# Mutating a minibinder against a CYTH domain protein

The target was a CYTH domain-containing protein from Corynebacterium kutscheri, or possibly one domain of it.

Target sequence: MDTNMQNQITTAVEHEIKLTVTKDTVIPDLTEISYCTQQLEPTIHHLSAHYYDTADLSLTRAKITLRKRTGGKDDGWHIKLPHKLNRLELHHRIINGEKDIPATLLKQVDHITKGAKLLAIAQINNERHETLLADANGDILAEFCDDHVTASCFLPHGSDSTWREWELETTNTALKQDIAVQLLDSATKILTQTGAQPAQSPSKLLRALGDSYQYVISQQNN

Its site centred on the strand residues between His83 and His92, together with a helix carrying Thr104 and Gln108 and a stretch near the N-terminus.

The starting minibinder, 66 residues long: MEDFSEPEREILEIAEELVEFFGFSSEPFTAEIENPYGQRVIITFLPDGSYEIYLYDENGRSYRIR

A model of the two together, with the target as the first chain:
Amino acid sequence: MDTNMQNQITTAVEHEIKLTVTKDTVIPDLTEISYCTQQLEPTIHHLSAHYYDTADLSLTRAKITLRKRTGGKDDGWHIKLPHKLNRLELHHRIINGEKDIPATLLKQVDHITKGAKLLAIAQINNERHETLLADANGDILAEFCDDHVTASCFLPHGSDSTWREWELETTNTALKQDIAVQLLDSATKILTQTGAQPAQSPSKLLRALGDSYQYVISQQNN
Amino acid sequence: MEDFSEPEREILEIAEELVEFFGFSSEPFTAEIENPYGQRVIITFLPDGSYEIYLYDENGRSYRIR
Repeated sequence: MDTNMQNQITTAVEHEIKLTVTKDTVIPDLTEISYCTQQLEPTIHHLSAHYYDTADLSLTRAKITLRKRTGGKDDGWHIKLPHKLNRLELHHRIINGEKDIPATLLKQVDHITKGAKLLAIAQINNERHETLLADANGDILAEFCDDHVTASCFLPHGSDSTWREWELETTNTALKQDIAVQLLDSATKILTQTGAQPAQSPSKLLRALGDSYQYVISQQNN
Repeated sequence: MEDFSEPEREILEIAEELVEFFGFSSEPFTAEIENPYGQRVIITFLPDGSYEIYLYDENGRSYRIR
């Protein structure tokens, strides 16, 4: 019997969890998470992102995000878009032209924006406290992020907002050891015991836009 | 002839299309394609004008394609 091509096809895999917490929520002992016997000293990142779209949110309505991010490991221009059943992400490093959206990225969305001007629609600043979680051998199995977010929405009826959320993502090492599912299940139990709740919004951008999103898209129906 | 599954071949084909579209760019950037099965292809366009393509299976095992 052939260990055929079919054995290489698996179902979709979750790599992370996202939880909303309050400003007063205390981070539990992360070494109680299965396999994670050590935690490293936190690293603080001051991330800033500007999100761009047309005034009628043509990119967001198409499930496309375009942002410029600074202050982290992946600084630059990022565009995320659907491609059939796949997700495509393009990352263009900043080359000393900070406010200009790269032409290569603009070409990817010209058929959606149809020449409409791209404007900054939100700014999201995130003070990210990142803690790496390791096993007894020092191998990094997960990244825990305690995000303190401040956002401004530049759309009509937009407002400023602040919130705190936790993210935990398993590393390729945890996947290779076939422990990622058990790690995520354990992390979910440990983290939610603090009162943390599953994040309501699929992204920081959508949370930052809030009621302005509905207001803007309702104007399109008129 | 690599022995990749049909979903893996699909995202590799998309990666080849992206290379043809961007292959003469002088700007360094990356492109990532992820399918619903957690399989990923990452293209890295290097500052010297060359590029690399890696496929990652759903368990994180990597395969150098280019």

The binder's first strand lay alongside the target's, with Thr30, Glu32 and Glu34 forming backbone hydrogen bonds to target His91, Glu89 and Arg87, respectively. From the binder's first helix, Ile14 rested on target His83, Leu18 on target Leu88, and Phe22 on target Leu90, Thr104 and Gln108.

All structures and effects on binding described here were computed, not measured. Each round mutated the current lead, meaning the best design up to that point.

## Round 1: I33S

I33S, in the binder's first strand, was expected to hurt, and the starting design remained the current lead. Isoleucine had packed against target Asn86, whereas serine only grazed Asn86, Arg87 and Leu88. Binder Pro36 also lost its contact with target Leu85. New salt bridges to target Lys84 and Arg87 apparently could not make up for the missing hydrophobic bulk.

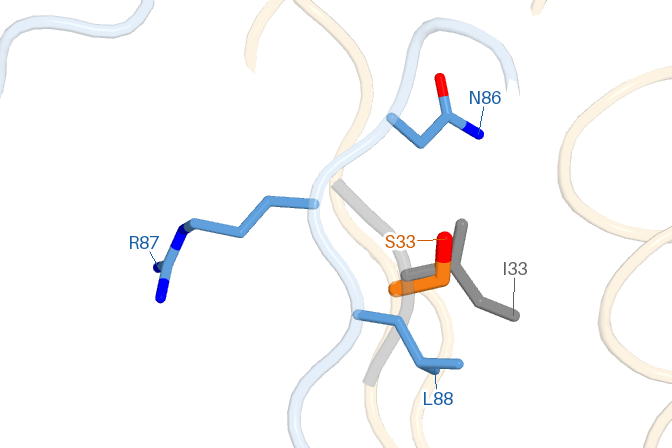
I33S beside target Asn86, Arg87 and Leu88, with the old side chain gray, the new one orange and target residues blue. Here and below, any dashes link polar atoms that lie close in one sampled model; a bond that most other predictions lack is treated as absent in the text.

## Round 2: E34T

The neighbouring mutation E34T was expected to hurt badly and was dropped. Binder Glu34 had paired with the backbone of target Arg87, but the variant could not be placed reliably on the target. Threonine can make the same backbone bond, so the contacts did not explain the result.

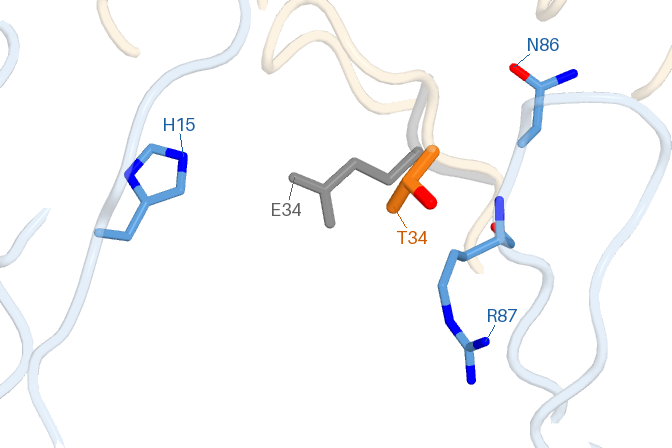
E34T, with the variant laid onto the earlier design's pose, near target His15, Asn86 and Arg87.

## Round 3: N59K

In a binder loop, N59K was expected to help, and it gave a new current lead. Asparagine had made a backbone hydrogen bond with target Lys176, while lysine formed a salt bridge with target Asp178. The gain plausibly came from a long, positive side chain reaching an acidic partner.

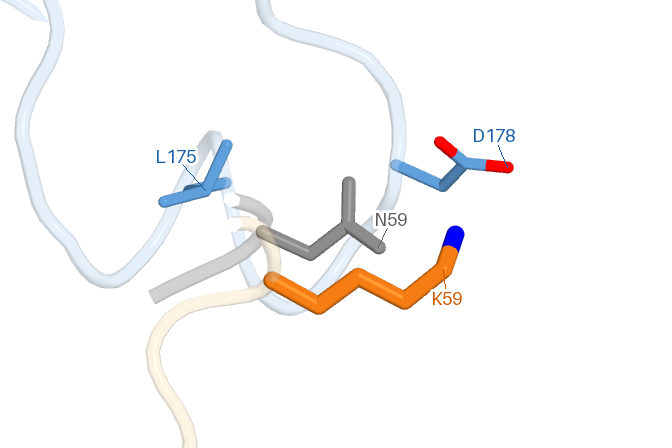
N59K with target Leu175 and Asp178.

## Round 4: A31Y

A31Y, in the binder's first strand, was expected to hurt greatly and was discarded. Alanine had sat in light contact with target Glu89 and Leu90. Tyrosine pressed against target Ile9 and Leu90 and hydrogen-bonded to Thr11, but the binder adopted a different pose. The ring probably did not fit the original arrangement, so its new contacts came at a price.

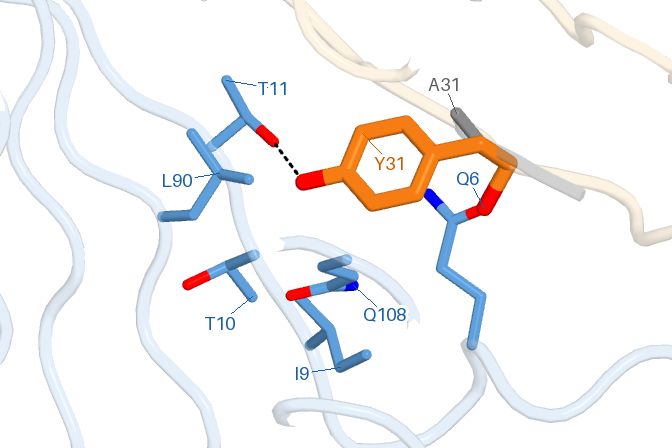
A31Y, with the old binder laid onto the new pose, among target Gln6, Ile9, Thr10, Thr11, Leu90 and Gln108.

## Round 5: Y37F

Little change was expected from the loop mutation Y37F, so the current lead stood. Binder Tyr37 had leaned on target Ile9, and phenylalanine leaned on Gln8 instead. Neither the hydroxyl group nor the ring's exact partner seemed to matter much.

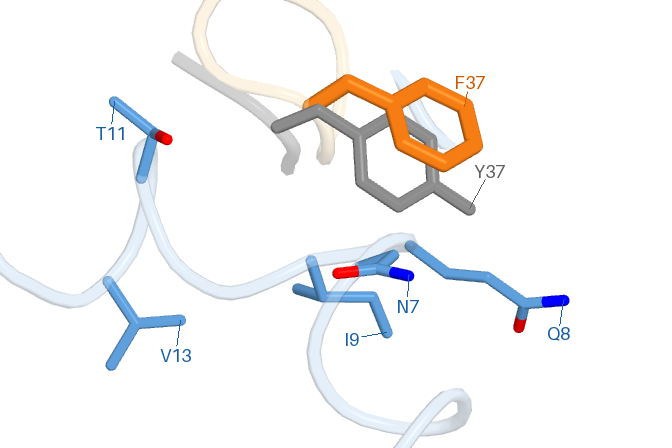
Y37F near target Asn7, Gln8, Ile9, Thr11 and Val13.

## Round 6: E27L+E34D

Together, E27L+E34D were expected to make little difference, and neither was kept. In the binder's loop, Leu27 still contacted target His92 but lacked glutamate's hydrogen bond to it and its packing against target Ile95. Binder Asp34 preserved the backbone bond to target Arg87 while bringing negative charge near target Glu89. Binder Ile14 and Ile33 gained contact with target Leu88, though Ile33 left target Asn86. Gains and losses may have cancelled.

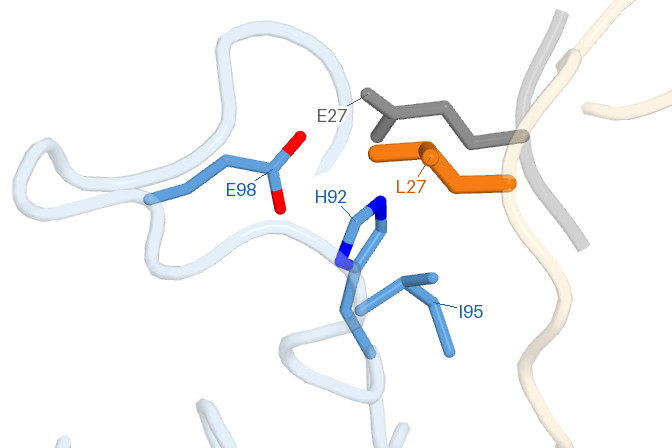
E27L with target His92, Ile95 and Glu98.

## Round 7: I11Q

I11Q, on the binder's first helix, was expected to help and joined N59K in the current lead. Isoleucine had scarcely reached target Asn86, whereas glutamine hydrogen-bonded to it. Binder Ile14 also settled against target Asn86 and Leu88, and binder Ile33 against Leu88. An amide can both donate and accept hydrogen bonds, which likely suited the polar asparagine and may have seated the nearby hydrophobic side chains better.

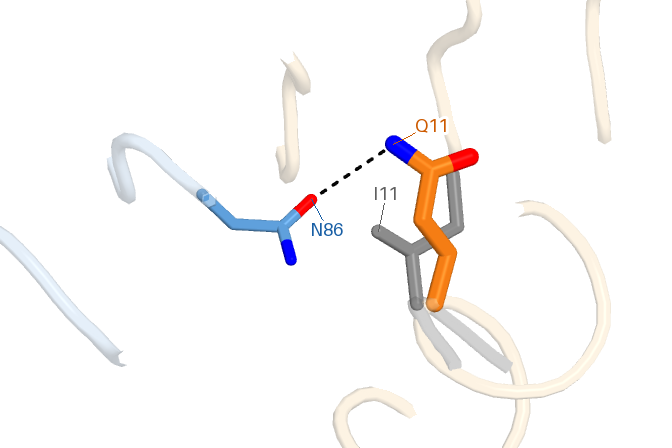
I11Q beside target Asn86.

## Round 8: E10D+P36L

The pair E10D+P36L was expected neither to help nor to hurt and was left behind. On the binder's helix, Glu10 had brushed target Lys84 and Asn86, and the shorter aspartate made no lasting contact. In the binder's loop, Leu36 retained proline's backbone bond with target Val13 but lost its packing against Leu85. New contacts from binder Ile14 to target Lys84, and from binder Glu17 to target His83 and Lys84, brought no net benefit.

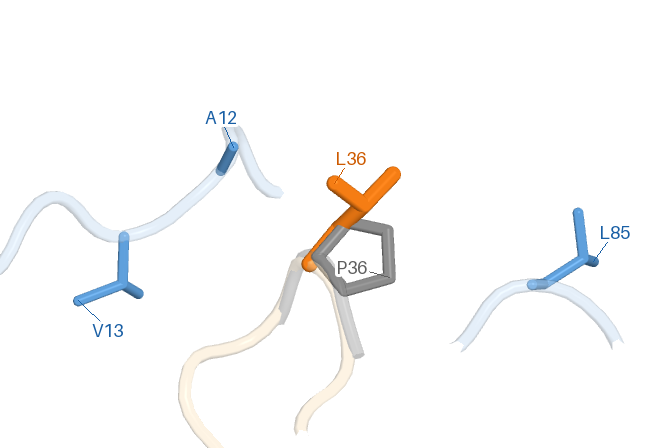
P36L near target Ala12, Val13 and Leu85.

## Round 9: F29L+E34T

F29L+E34T, both in the binder's first strand, were expected to help, and both entered the current lead. Binder Leu29 lay against target His92 as phenylalanine had, and binder Thr34 kept the backbone bond with target Arg87. Binder Pro28 now also packed against target His92, perhaps because the smaller leucine left room.

Neither mutation could be credited alone. E34T had been strongly unfavourable by itself in round 2, so its effect apparently depended on the surrounding sequence.

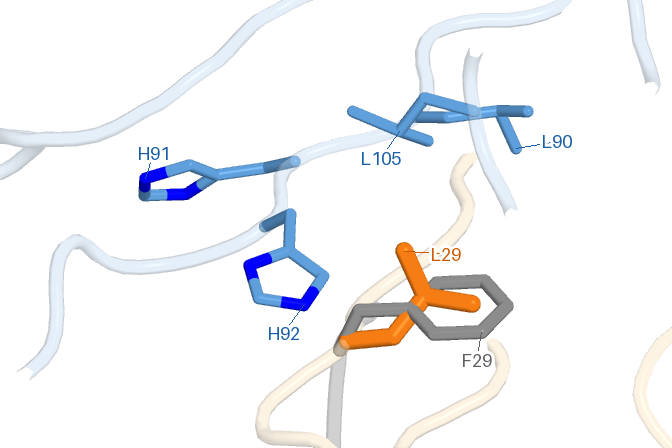
F29L among target Leu90, His91, His92 and Leu105.

## Round 10: P28E

No real change was expected from P28E, and the binder's loop kept its proline. Proline had fitted against target His92, Arg93 and Ile95. Glutamate retained the packing and backbone bond with Arg93 and added a salt bridge to it, but gave up His92 and Ile95. Binder Phe21 also gained contact with target Thr104. The new interactions seemed only to repay the lost packing.

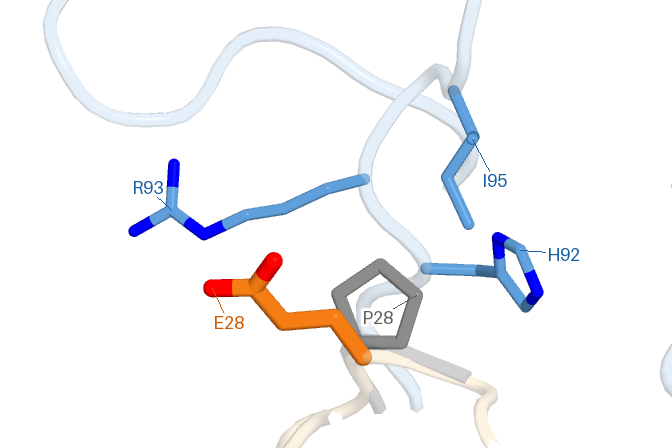
P28E with target His92, Arg93 and Ile95.

## Round 11: S5D+N35H

S5D+N35H were expected to be roughly neutral and were not carried forward. Binder loop position 5 had no stable contact with the target in either form. On the binder's strand, Asn35 had skimmed target Leu85 and Asn86, while histidine packed against Asn86 and made a backbone hydrogen bond to it. Binder Glu10 also engaged target Lys84 and Asn86. Why these additions brought no gain was unclear.

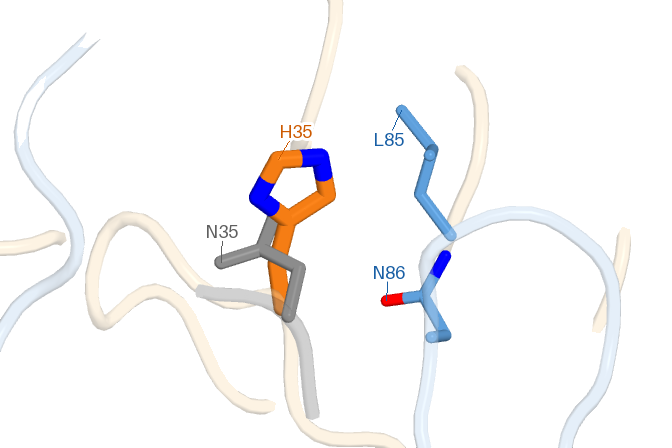
N35H beside target Leu85 and Asn86.

## Round 12: E32D

Shortening a strand side chain with E32D was expected to have little effect, leaving the current lead unchanged. Both binder residues paired with the backbone of target Glu89, and both put negative charge close to its side chain, so any repulsion presumably persisted. Binder Glu10 again picked up contacts with target Lys84 and Asn86, without evident benefit.

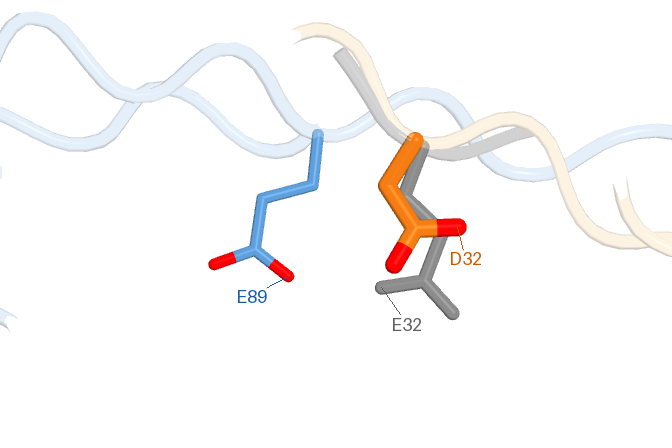
E32D next to target Glu89.

## Round 13: E58D

E58D, in a binder loop, was expected to leave binding about the same and was not adopted. Glutamate and aspartate each made only glancing contact with target Leu175. A swap that preserved charge at the fringe of the interface probably had little to disturb.

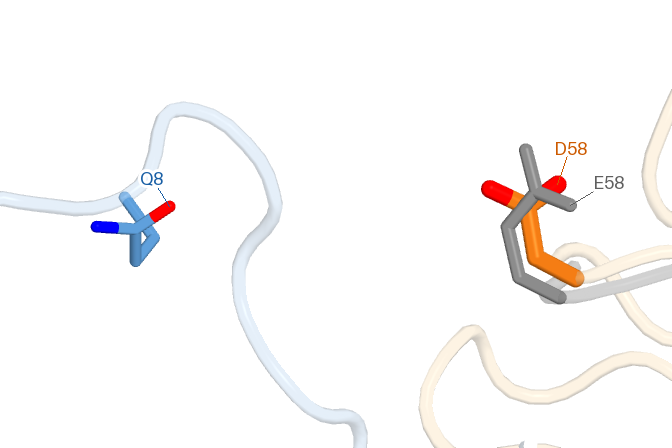
E58D shown with target Gln8.

## Round 14: Y37F

Tried on the updated current lead, Y37F was expected to make no appreciable difference and was set aside. Binder Tyr37 now only grazed target Ile9, Thr10, Thr11, Val13 and Leu85, and phenylalanine grazed just Val13 and Leu85. Binder Pro36 gained packing against target Ala12. As in round 5, the hydroxyl appeared dispensable.

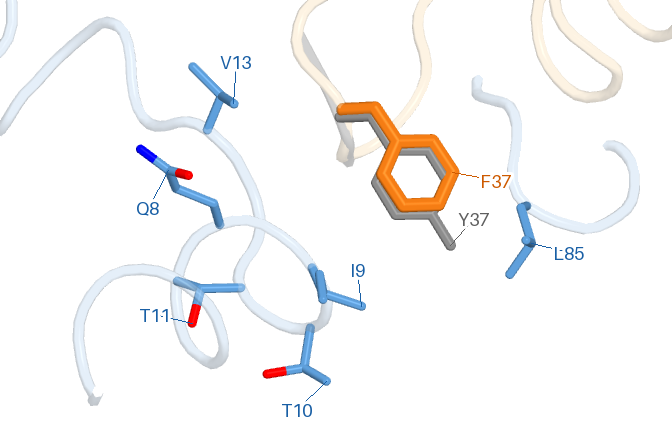
Y37F among target Gln8, Ile9, Thr10, Thr11, Val13 and Leu85.

## Round 15: E27R+E58D

The loop mutations E27R+E58D were expected to change little overall, and the current lead stayed. Binder Glu27 had packed against and hydrogen-bonded to target His92 and Thr104, whereas arginine hardly reached target His92 and Arg93. Binder position 58 remained peripheral.

Elsewhere, binder Leu18 lost contact with target Leu88, as did binder Pro28 with target Arg93. New backbone hydrogen bonds, from binder Ser26 to target Thr104 and binder Leu29 to target His91, may have compensated.

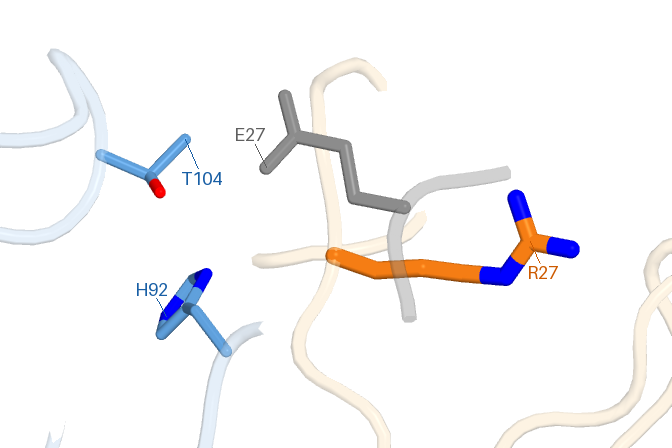
E27R near target His92 and Thr104.

## Round 16: T34D

T34D was expected neither to help nor to hurt, so threonine remained in the binder's strand. Aspartate kept the backbone bond with target Arg87 and, as in round 6, sat near the like-charged target Glu89. With the strand pairing intact, that nearby charge seemed tolerable.

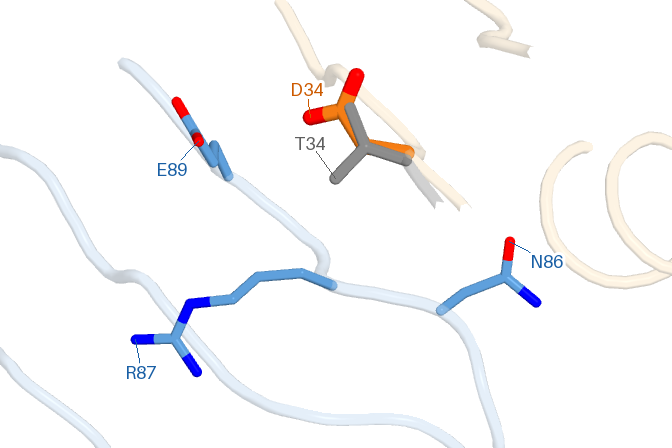
T34D with target Asn86, Arg87 and Glu89.

## Round 17: P7F+A31M

P7F+A31M were expected to hurt severely and were rejected. Position 7, on the binder's helix, made no persistent target contact before or after. On the strand, binder Met31 pressed against target Leu90, which alanine had only brushed. Meanwhile, binder Ile14 came off target Asn86, binder Pro28 came off target His92, and binder Glu27 lost its hydrogen bond to target Thr104.

Crowding at position 31 would agree with round 4, but an effect of P7F on the helix could not be excluded.

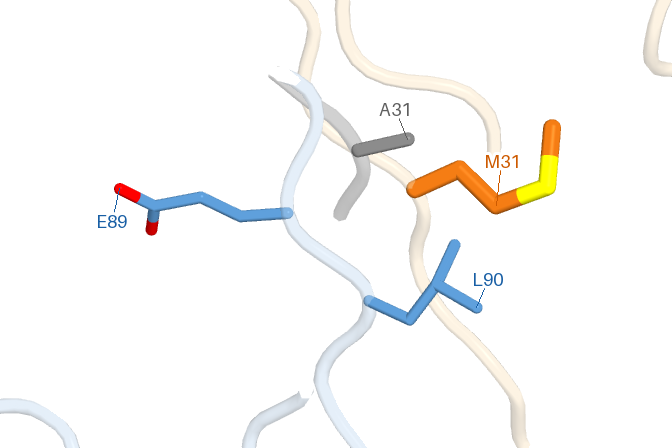
A31M beside target Glu89 and Leu90.

## Round 18: I33S

Repeated on the current lead, I33S was expected to hurt and was not kept. Binder Ile33 had packed against target Asn86 and Leu88, and serine offered a hydrogen bond to Asn86 instead. Binder Phe22 lost contact with target Thr104, and binder Pro28 lost its packing against target His92 and backbone bond with Arg93. Binder Glu17 gained polar contacts with target His83 and Lys84, but as in round 1, these seemed a poor substitute for hydrophobic packing.

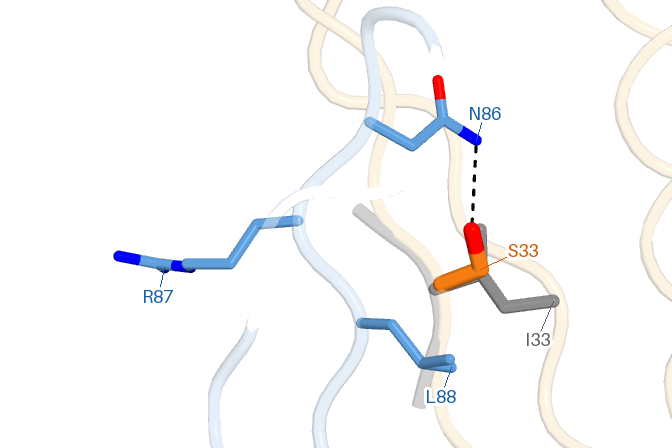
I33S near target Asn86, Arg87 and Leu88.

## The final design

The best design was the one reached in round 9, carrying I11Q+F29L+E34T+N59K. It was predicted to bind far better than the starting design, and its interface was modelled with confidence.

Final sequence: MEDFSEPEREQLEIAEELVEFFGFSSEPLTAEITNPYGQRVIITFLPDGSYEIYLYDEKGRSYRIR

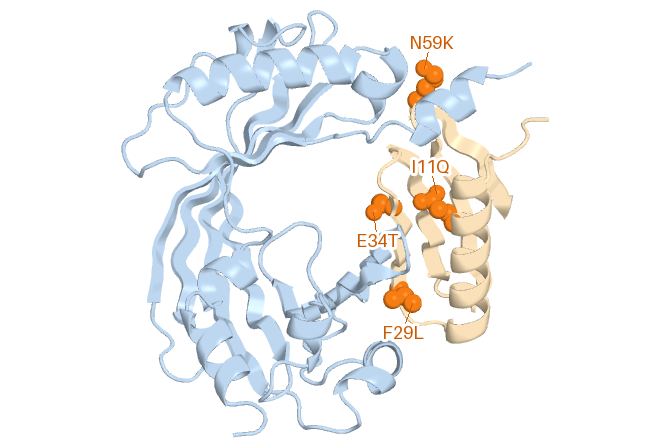
The whole final complex, with the target pale blue, the binder pale orange and the side chains changed by I11Q+F29L+E34T+N59K as orange spheres.

## What this target wants from a binder

The predictions favored a binder strand paired with the target's, through backbone bonds from binder positions 28, 30, 32 and 34 to target Arg93, His91, Glu89 and Arg87. Hydrophobic side chains supported that pairing: binder Ile14, Leu18 and Ile33 gathered around target Leu88, binder Phe21 and Phe22 met the target helix at Gln108, and binder Pro28 and Leu29 covered target His92. Leucine at binder position 29 was favored in combination with threonine at 34.

Around this core, the predictions favored a hydrogen-bonding glutamine at binder position 11, facing target Asn86, and lysine at binder position 59. The lysine's salt bridge to target Asp178 was not among the final design's contacts, so that explanation remained tentative. Conservative swaps at binder positions 32, 37 and 58 made little difference.

The predictions argued against replacing binder Ile33 with a small polar residue, and for keeping binder position 31 small, most directly in the comparison of alanine with tyrosine. Changes at binder position 34 called for caution, because threonine fared so differently in different backgrounds. An added hydrogen bond or salt bridge was no assurance of better predicted binding, especially when it came at the cost of existing packing.